Scientist: The target is a GYD domain-containing protein from Pseudomonadota: MSYVTVSNWNLESWDDSMLGIAQDKFVPMIQALGATTVSMVRTGDLSMMVVTHYPDGETAKIAAEKISEIRSEAAAEFSMSLVSVQAGEVLASG

The starting nanobody, numbered sequentially along its chain: DVQLQASGGGSVQAGGSLRLSCVASQNISGAKFVGWYRQVPGSQRERVALIYRDKPYYAGSVEGRFTISRDNAKNSIYLQMNNLKPEDSAVYYCRAWLGQDYWGQGTQVTVSS

Computed backbone of the complex, before any changes:
């Protein structure tokens, strides 16, 4: 069963260079943990959501041990703070 | 192995100008992004200016006062700082991304009122 994590973030500011750094640096770092897809979603003027898919819960569990370092680096890079993390097994998809 | 050497810092009175230079030991024309960051003791390093896909981006606090540029022929990144303010005082670090981060050693900028 595939597995998904969702993290929510507040930002101090926003500009398009964040997209470049996210796309060229942080998305590949997360993919290297075994993620099948990584989506960084703008949810408001100063809020963002990161949705990460894994092939199974074991891969997601191992990734969770390392993701905190990536999140800390991204928080410093973008001047953003973590609001919440939710995770779960995918019960249905299309 | 890429090494970045930052220089050009110094002491200046408010309203003054400085130009920072960063020279790379190898060709950095392929860097996906290059930039200048700054840090005061006890705080996180913050972005000042960045070039991504040949377009510059600036922190709001320096917009209109600072100009980032790169000279690929000289393997150099520059930051022109005009109308300096005491709050611009920090150690400034240059950065280049070539599949991994490379950082300069820093150059101190001190702005007195």
């Amino acid at each position: 069963m595939s597995y998904v994590t969702v993290s929510n973030w507040n930002l101090e500011s926003w500009d398009d260079s964040m997209l470049g750094i996210a796309q060229d640096k942080f998305v590949p770092m997360i993919q290297a943990l075994g993620a099948t897809t990584v989506s960084m979603v703008r949810t408001g003027d100063l809020s963002m959501m990161v949705v990460t898919h894994y092939p199974d819960g074991e891969t997601a569990k191992i990734a969770a041990e390392k993701i905190s370092e990536i999140r800390s680096e991204a928080a410093a890079e973008f001047s953003m703070s973590l609001v919440s993390v939710q995770a779960g097994e995918v019960l249905a998809s299309g | 192995d890429v090494q970045l050497q930052a220089s050009g810092g110094g002491s200046v009175q408010a309203g003054g100008s400085l130009r920072l230079s960063c020279v790379a030991s190898q060709n950095i024309s392929g860097a996906k992004f290059v930039g200048w960051y700054r840090q005061v003791p006890g705080s996180q390093r913050e972005r000042v200016a960045l070039i991504y896909r040949d377009k510059p981006y600036y922190a709001g606090s320096v917009e209109g006062r600072f100009t980032i540029s790169r000279d690929n022929a000289k393997n150099s990144i520059y930051l022109q700082m005009n109308n300096l303010k005491p709050e611009d005082s920090a150690v400034y670090y240059c950065r280049a991304w070539l599949g991994q981060d490379y950082w300069g050693q820093g150059t101190q900028v001190t702005v007195s009122s």

Colleague: All structures and outcomes here are computed, and none has been checked by experiment.

Scientist: Take Lys32Ser with Asp101Trp. In the binder's CDR1, Lys32 grazes the target's Asp24, while Asp101 in CDR3 forms a salt bridge with the target's Lys25, near Glu73.

Colleague: This mutant is predicted to bind far worse, with no reliable pose. Tryptophan cannot keep the salt bridge, a plausible cost.

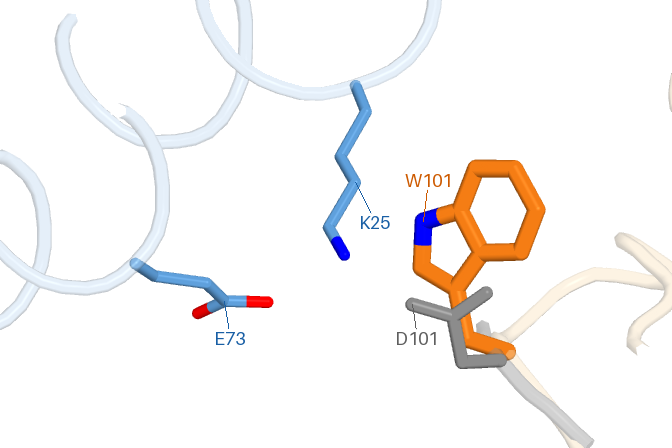
Asp101Trp overlaid on the earlier pose near Lys25 and Glu73, with the old side chain gray, the new orange and target residues blue. These views use one predicted model apiece and draw its polar contacts as dashes; some don't hold up in repeat predictions, and the text doesn't count them.

Scientist: What about Arg95Trp with Asp101Arg? CDR3's Arg95 pairs with the target's Glu77, though it lies near the like-charged Lys25.

Colleague: Predicted binding is much worse, and no convincing pose emerges. Both CDR3 salt bridges lose their binder partners, and Arg101 would probably repel the target's Lys25.

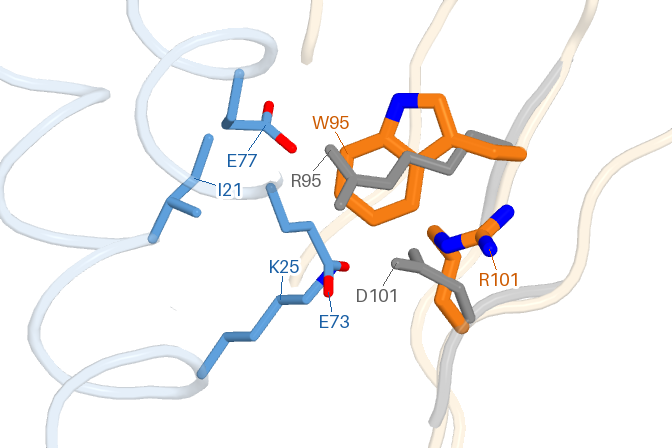
Asp101Arg and Arg95Trp overlaid on the earlier pose, with Ile21, Lys25, Glu73 and Glu77.

Scientist: And Lys32Leu with Tyr57His? Tyr57, in CDR2, rests against the target's Asp15, Asp16 and Ser17.

Colleague: The pair is predicted to bind worse, and its placement is uncertain. The smaller histidine may cover that patch less well, though Leu32 could also matter.

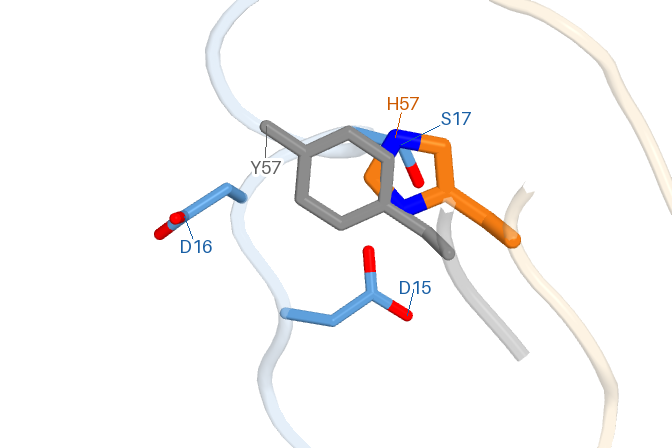
Tyr57His beside the target's Asp15, Asp16 and Ser17.

Scientist: Consider Leu50Ile with Arg95Tyr. CDR2's Leu50 touches the target's Ile21, and Arg95 bridges to its Glu77.

Colleague: The prediction is worse binding. Ile50 still meets Ile21, and Tyr95 hydrogen-bonds to the target's Lys25. The binder's Arg47 and Arg53 gain salt bridges to Glu77 and Asp24, apparently without making up for the lost one.

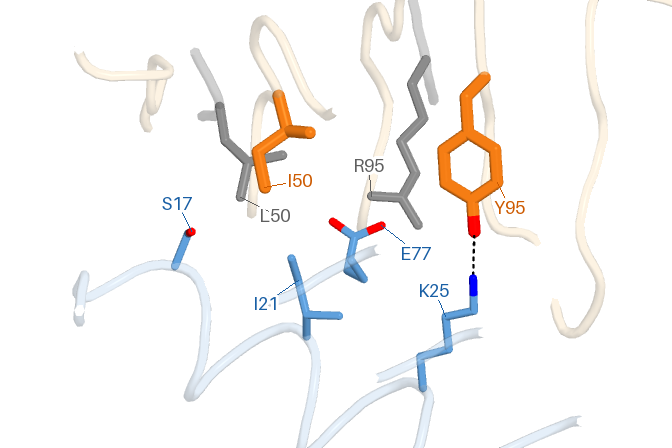
Arg95Tyr and Leu50Ile with the target's Ser17, Ile21, Lys25 and Glu77.

Scientist: How about Phe33Trp with Tyr52Arg? Phe33 in CDR1 lies against the target's Ile21, and Tyr52 in CDR2 against its Gly20.

Colleague: This one is predicted to bind better and becomes the incumbent. Arg52 keeps the Gly20 contact and adds a salt bridge to the target's Asp24. Trp33 retains Ile21 while touching and hydrogen-bonding to Asp24. The binder's Lys32 also settles against Asp24, and its framework Arg47 reaches Ile21 and the Glu77 backbone. Engaging Asp24 likely helps, but the mutations cannot be credited separately.

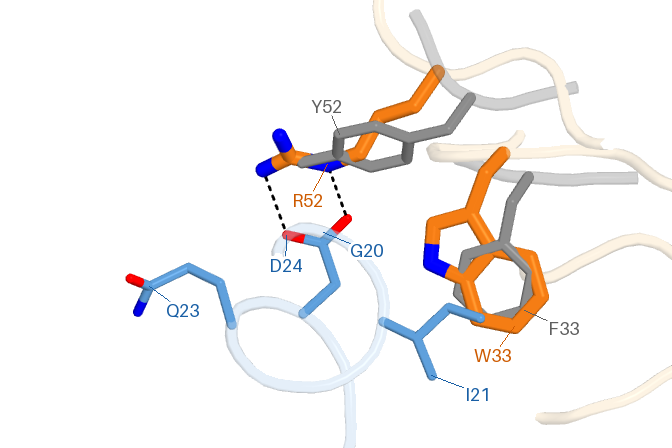
Tyr52Arg and Phe33Trp with the target's Gly20, Ile21, Gln23 and Asp24.

Scientist: From there, Leu50Gly with Asp101Asn? Leu50 now touches the target's Ser17 and Ile21, and Asp101 still pairs with its Lys25.

Colleague: Binding is predicted to be far worse, with no dependable pose. Glycine removes a hydrophobic side chain and asparagine removes a charge, so either could be responsible.

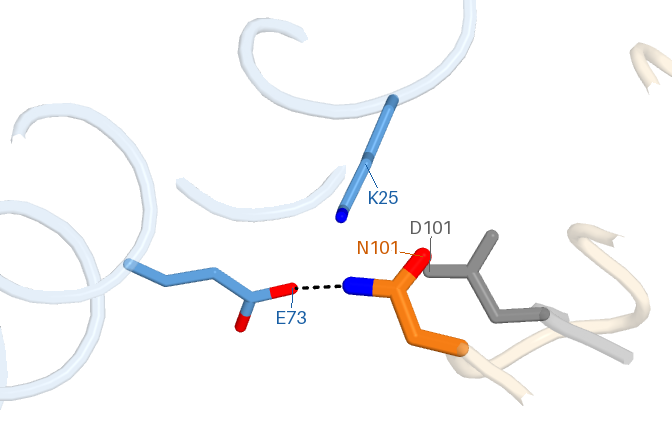
Asp101Asn near the target's Lys25 and Glu73.

Scientist: What of Tyr57Pro with Asp101Gly? Tyr57 covers the target's Asp16 and Ser17, and Asp101 holds its Lys25.

Colleague: The mutant is predicted to bind much worse and finds no clear position. Beyond losing the ring and the charge, proline restricts the backbone and glycine loosens it, which may disturb both loops.

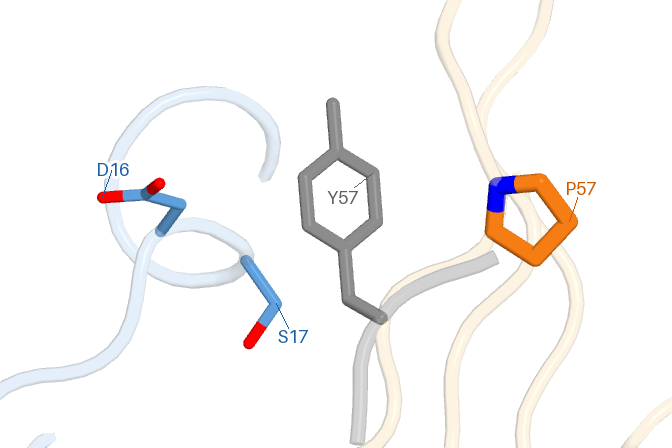
Tyr57Pro overlaid on the earlier pose near the target's Asp16 and Ser17.

Scientist: Suppose we combine Arg52Tyr and Trp97Tyr. Arg52 touches the target's Gly20 and bridges to its Asp24, while CDR3's Trp97 leans on Asp24 and Lys25.

Colleague: That is predicted to bind worse. Tyr52 keeps Gly20 but offers Asp24 a neutral hydrogen bond, and Tyr97 touches only Lys25. The binder's Arg47 also loses Ile21 and the Glu77 backbone. Giving up the charge pair may be part of the cost.

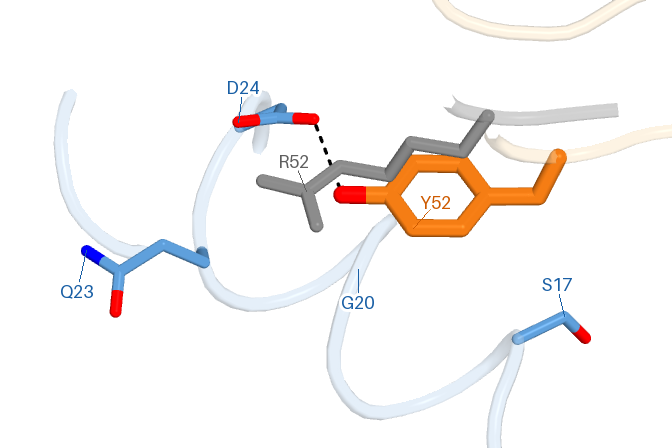
Arg52Tyr with the target's Ser17, Gly20, Gln23 and Asp24.

Scientist: And Leu50Glu with Asp101Glu? The old residues contact the target's Ser17 and Ile21, and its Lys25, respectively.

Colleague: Far worse binding is predicted, without a trustworthy pose. Glu101 preserves the charge, so either its extra length matters or, plausibly, Glu50 is unwelcome against hydrophobic Ile21.

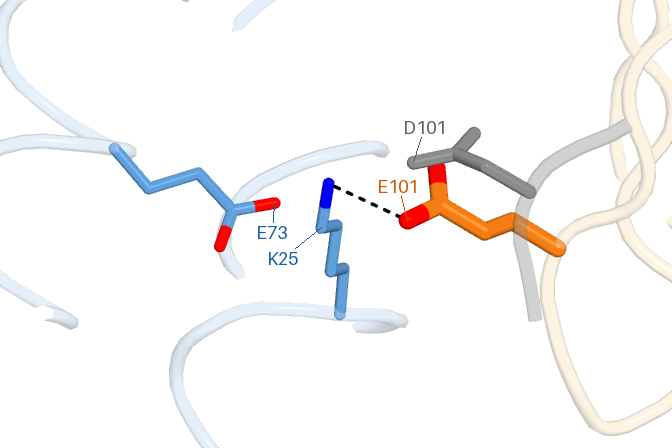
Asp101Glu near the target's Lys25 and Glu73.

Scientist: Then Leu50Asp with Tyr57Gly? Between them, Leu50 and Tyr57 cover the target's Asp16, Ser17 and Ile21.

Colleague: This is expected to bind far worse, and the pose is unresolved. An acid beside Ile21 and a missing ring would probably strip away much of CDR2's packing.

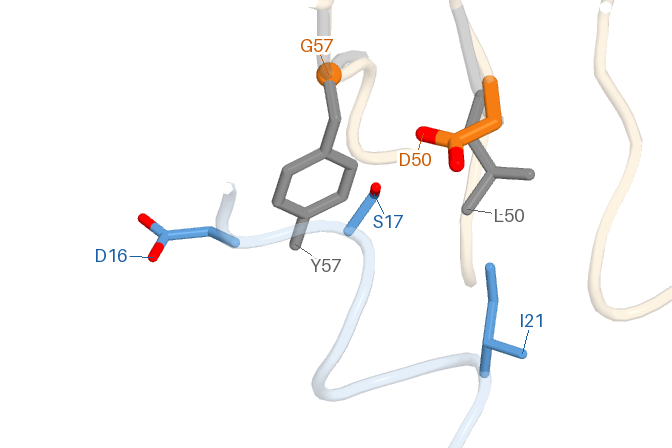
Leu50Asp and Tyr57Gly overlaid on the earlier pose, with Asp16, Ser17 and Ile21.

Scientist: What about Trp33Tyr with Trp97Asn? Trp33 touches the target's Ile21 and hydrogen-bonds to its Asp24, while Trp97 lies against Asp24 and Lys25.

Colleague: Predicted binding is much worse, with no settled pose. Small, polar asparagine may be a poor substitute for a ring against the lysine's hydrocarbon stem, although this mutant alone cannot show that.

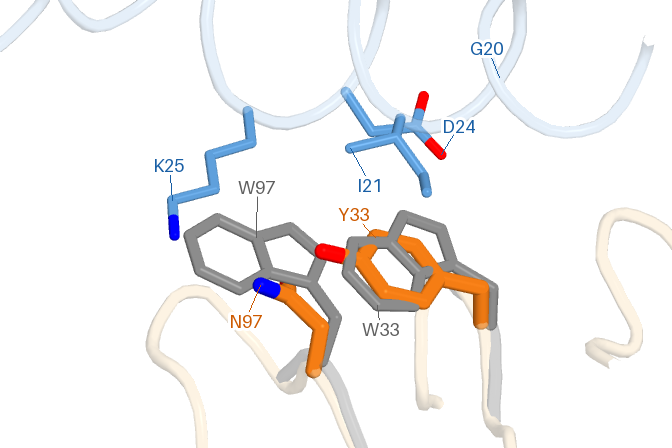
Trp33Tyr and Trp97Asn overlaid on the earlier pose, with Gly20, Ile21, Asp24 and Lys25.

Scientist: Take Leu50Ile with Arg95Leu. Leu50 sits on the target's Ser17 and Ile21, and Arg95 pairs with its Glu77.

Colleague: The mutant is predicted to bind worse. Ile50 preserves both contacts, whereas Leu95 makes no lasting one. That points toward the lost salt bridge, without clearing isoleucine.

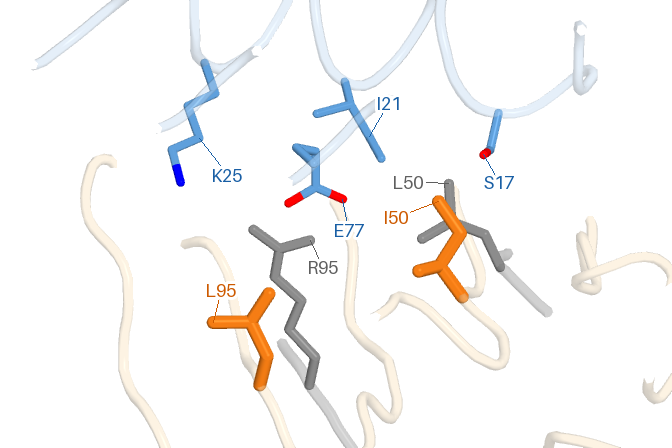
Leu50Ile and Arg95Leu with the target's Ser17, Ile21, Lys25 and Glu77.

Scientist: And Trp33Tyr with Trp97Phe? The two tryptophans span the target's Ile21, Asp24 and Lys25, with a hydrogen bond from Trp33 to Asp24.

Colleague: Better binding is predicted, making this the incumbent. Both new rings keep the packing, the hydrogen bond disappears, and the binder's Asp101 presses against Lys25. The mutant differs from the Asn97 one only at 97, so phenylalanine is clearly favored over asparagine, probably for its broad nonpolar face. The contacts do not explain the gain over two tryptophans.

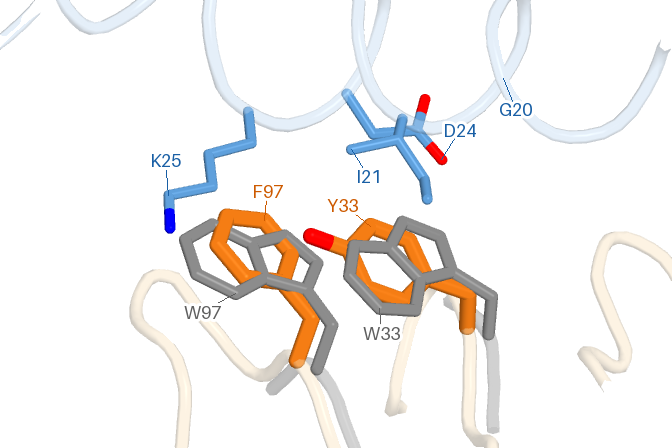
Trp33Tyr and Trp97Phe with the target's Gly20, Ile21, Asp24 and Lys25.

Scientist: How about Tyr33Phe with Pro56Thr? Tyr33 contacts the target's Ile21 and Asp24, while Pro56 in CDR2 has no consistent contact.

Colleague: This is predicted to bind better and takes over as the incumbent. Phe33, the original residue, keeps both contacts, so the hydroxyl seems dispensable. Thr56 stays off the target, and the binder's Asp101 loses its added packing. Nothing in these contacts accounts for the improvement.

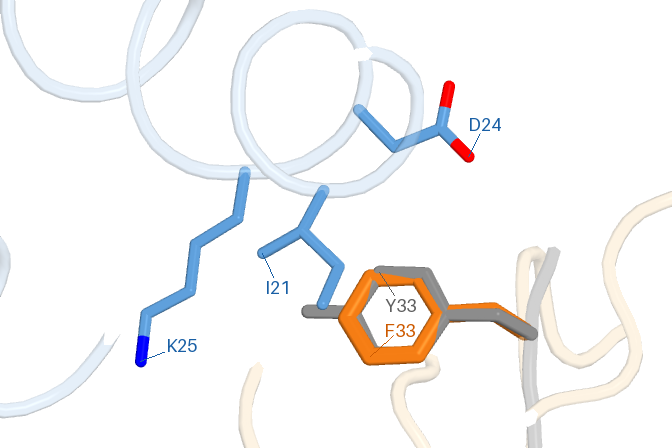
Tyr33Phe with the target's Ile21, Asp24 and Lys25.

Scientist: What of Leu50Gln with Tyr57Ser? Leu50 meets the target's Ser17 and Ile21, and Tyr57 its Asp16 and Ser17.

Colleague: They are predicted to bind far worse. Gln50 reaches the same residues, but Ser57 only brushes its patch. Losing the ring and putting a polar group beside Ile21 may both hurt.

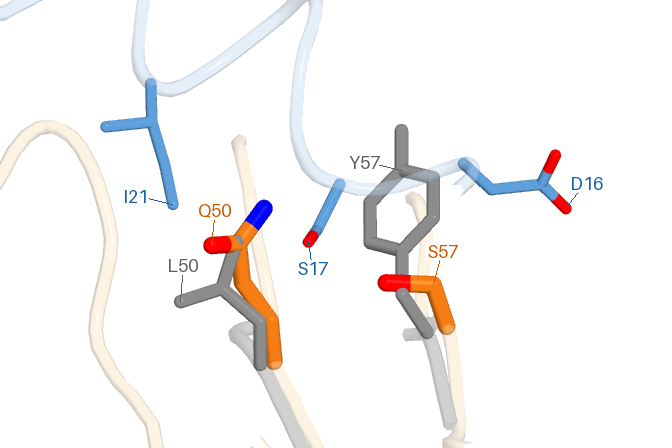
Leu50Gln and Tyr57Ser with the target's Asp16, Ser17 and Ile21.

Scientist: And Leu50Ser with Arg95Gln? The old side chains engage the target's Ser17 and Ile21, and its Glu77, respectively.

Colleague: Much worse binding is the prediction. Ser50 loses Ile21 and scarcely reaches Ser17, and Gln95 holds no contact. A new salt bridge from the binder's Arg53 to the target's Asp24 seems unable to replace the lost packing and charge pair.

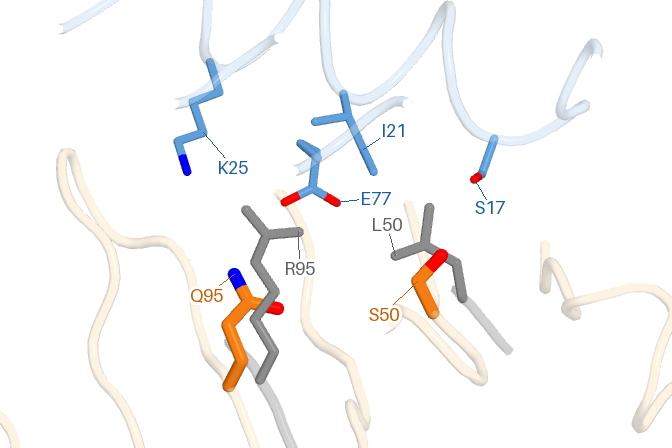
Leu50Ser and Arg95Gln with the target's Ser17, Ile21, Lys25 and Glu77.

Scientist: Consider Arg95Lys with Phe97Glu. Arg95 bridges to the target's Glu77, and Phe97 now rests on its Lys25 alone.

Colleague: The mutant is predicted to bind far worse. Lys95 retains the bridge, but Glu97 hardly touches Lys25 despite the opposite charge. The binder's Lys32 also leaves Asp24, and its Asp101 comes near the like-charged Glu77. Position 97 seems to need packing more than charge, though Lys95 may share the blame.

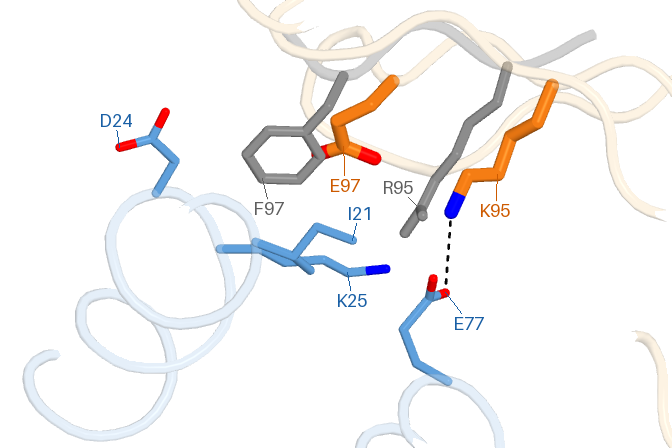
Arg95Lys and Phe97Glu with the target's Ile21, Asp24, Lys25 and Glu77.

Scientist: What about Arg52Tyr with Arg95Gly? These arginines pair with the target's Asp24 and Glu77, and Arg52 also touches its Gly20.

Colleague: Predicted binding is far worse. Tyr52 spreads over the target's Ser17, Gly20 and Ile21 and hydrogen-bonds to Asp24, while Gly95 makes no stable contact. The binder's Arg47 again loses Ile21 and the Glu77 backbone. Extra packing apparently cannot offset two missing salt bridges.

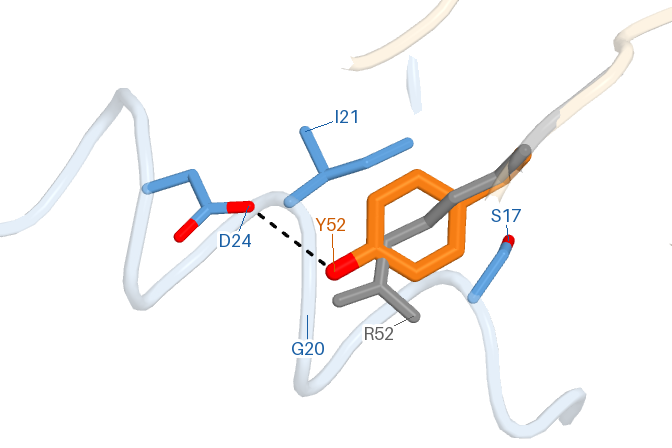
Arg52Tyr with the target's Ser17, Gly20, Ile21 and Asp24, the old binder overlaid on the new pose.

Scientist: Which design comes out best overall?

Colleague: The incumbent from Tyr33Phe with Pro56Thr. It differs from the start by Tyr52Arg, Pro56Thr and Trp97Phe, and is predicted to bind far better, with a confidently modelled interface.

Its sequence is: DVQLQASGGGSVQAGGSLRLSCVASQNISGAKFVGWYRQVPGSQRERVALIRRDKTYYAGSVEGRFTISRDNAKNSIYLQMNNLKPEDSAVYYCRAFLGQDYWGQGTQVTVSS

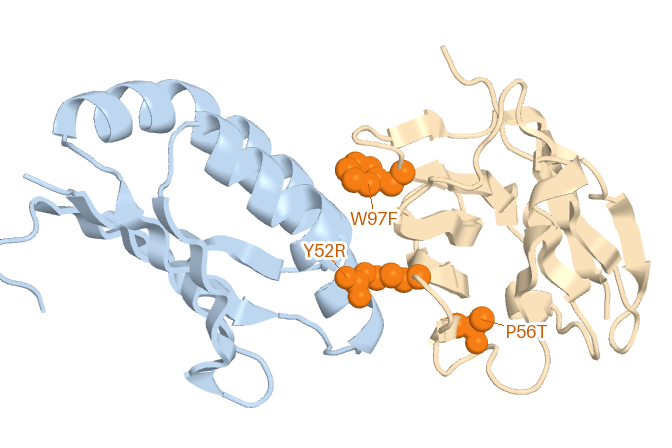
The whole final complex, target pale blue and binder pale orange, with side chains that differ from the start as orange spheres.

Scientist: So what does this target want from a binder?

Colleague: The predictions favor nonpolar packing combined with matched charges, mostly against the target's helices. On the binder, that means an aromatic ring at 33 and leucine at 50 against Ile21, tyrosine at 57 over Asp16 and Ser17, and phenylalanine at 97 on Lys25. They favor Arg52 paired with the target's Asp24, Arg95 with Glu77, and Asp101 with Lys25. The framework's Arg47 reaches Asp15 and Glu77, and Tyr37 hydrogen-bonds to Glu77, though neither is varied.

Because every mutation comes paired, most single-position preferences are inferences. Still, the predictions disfavor tiny, polar or acidic residues at 50, losing the ring at 97, replacing Tyr57, and giving up any of the salt bridges at 52, 95 and 101.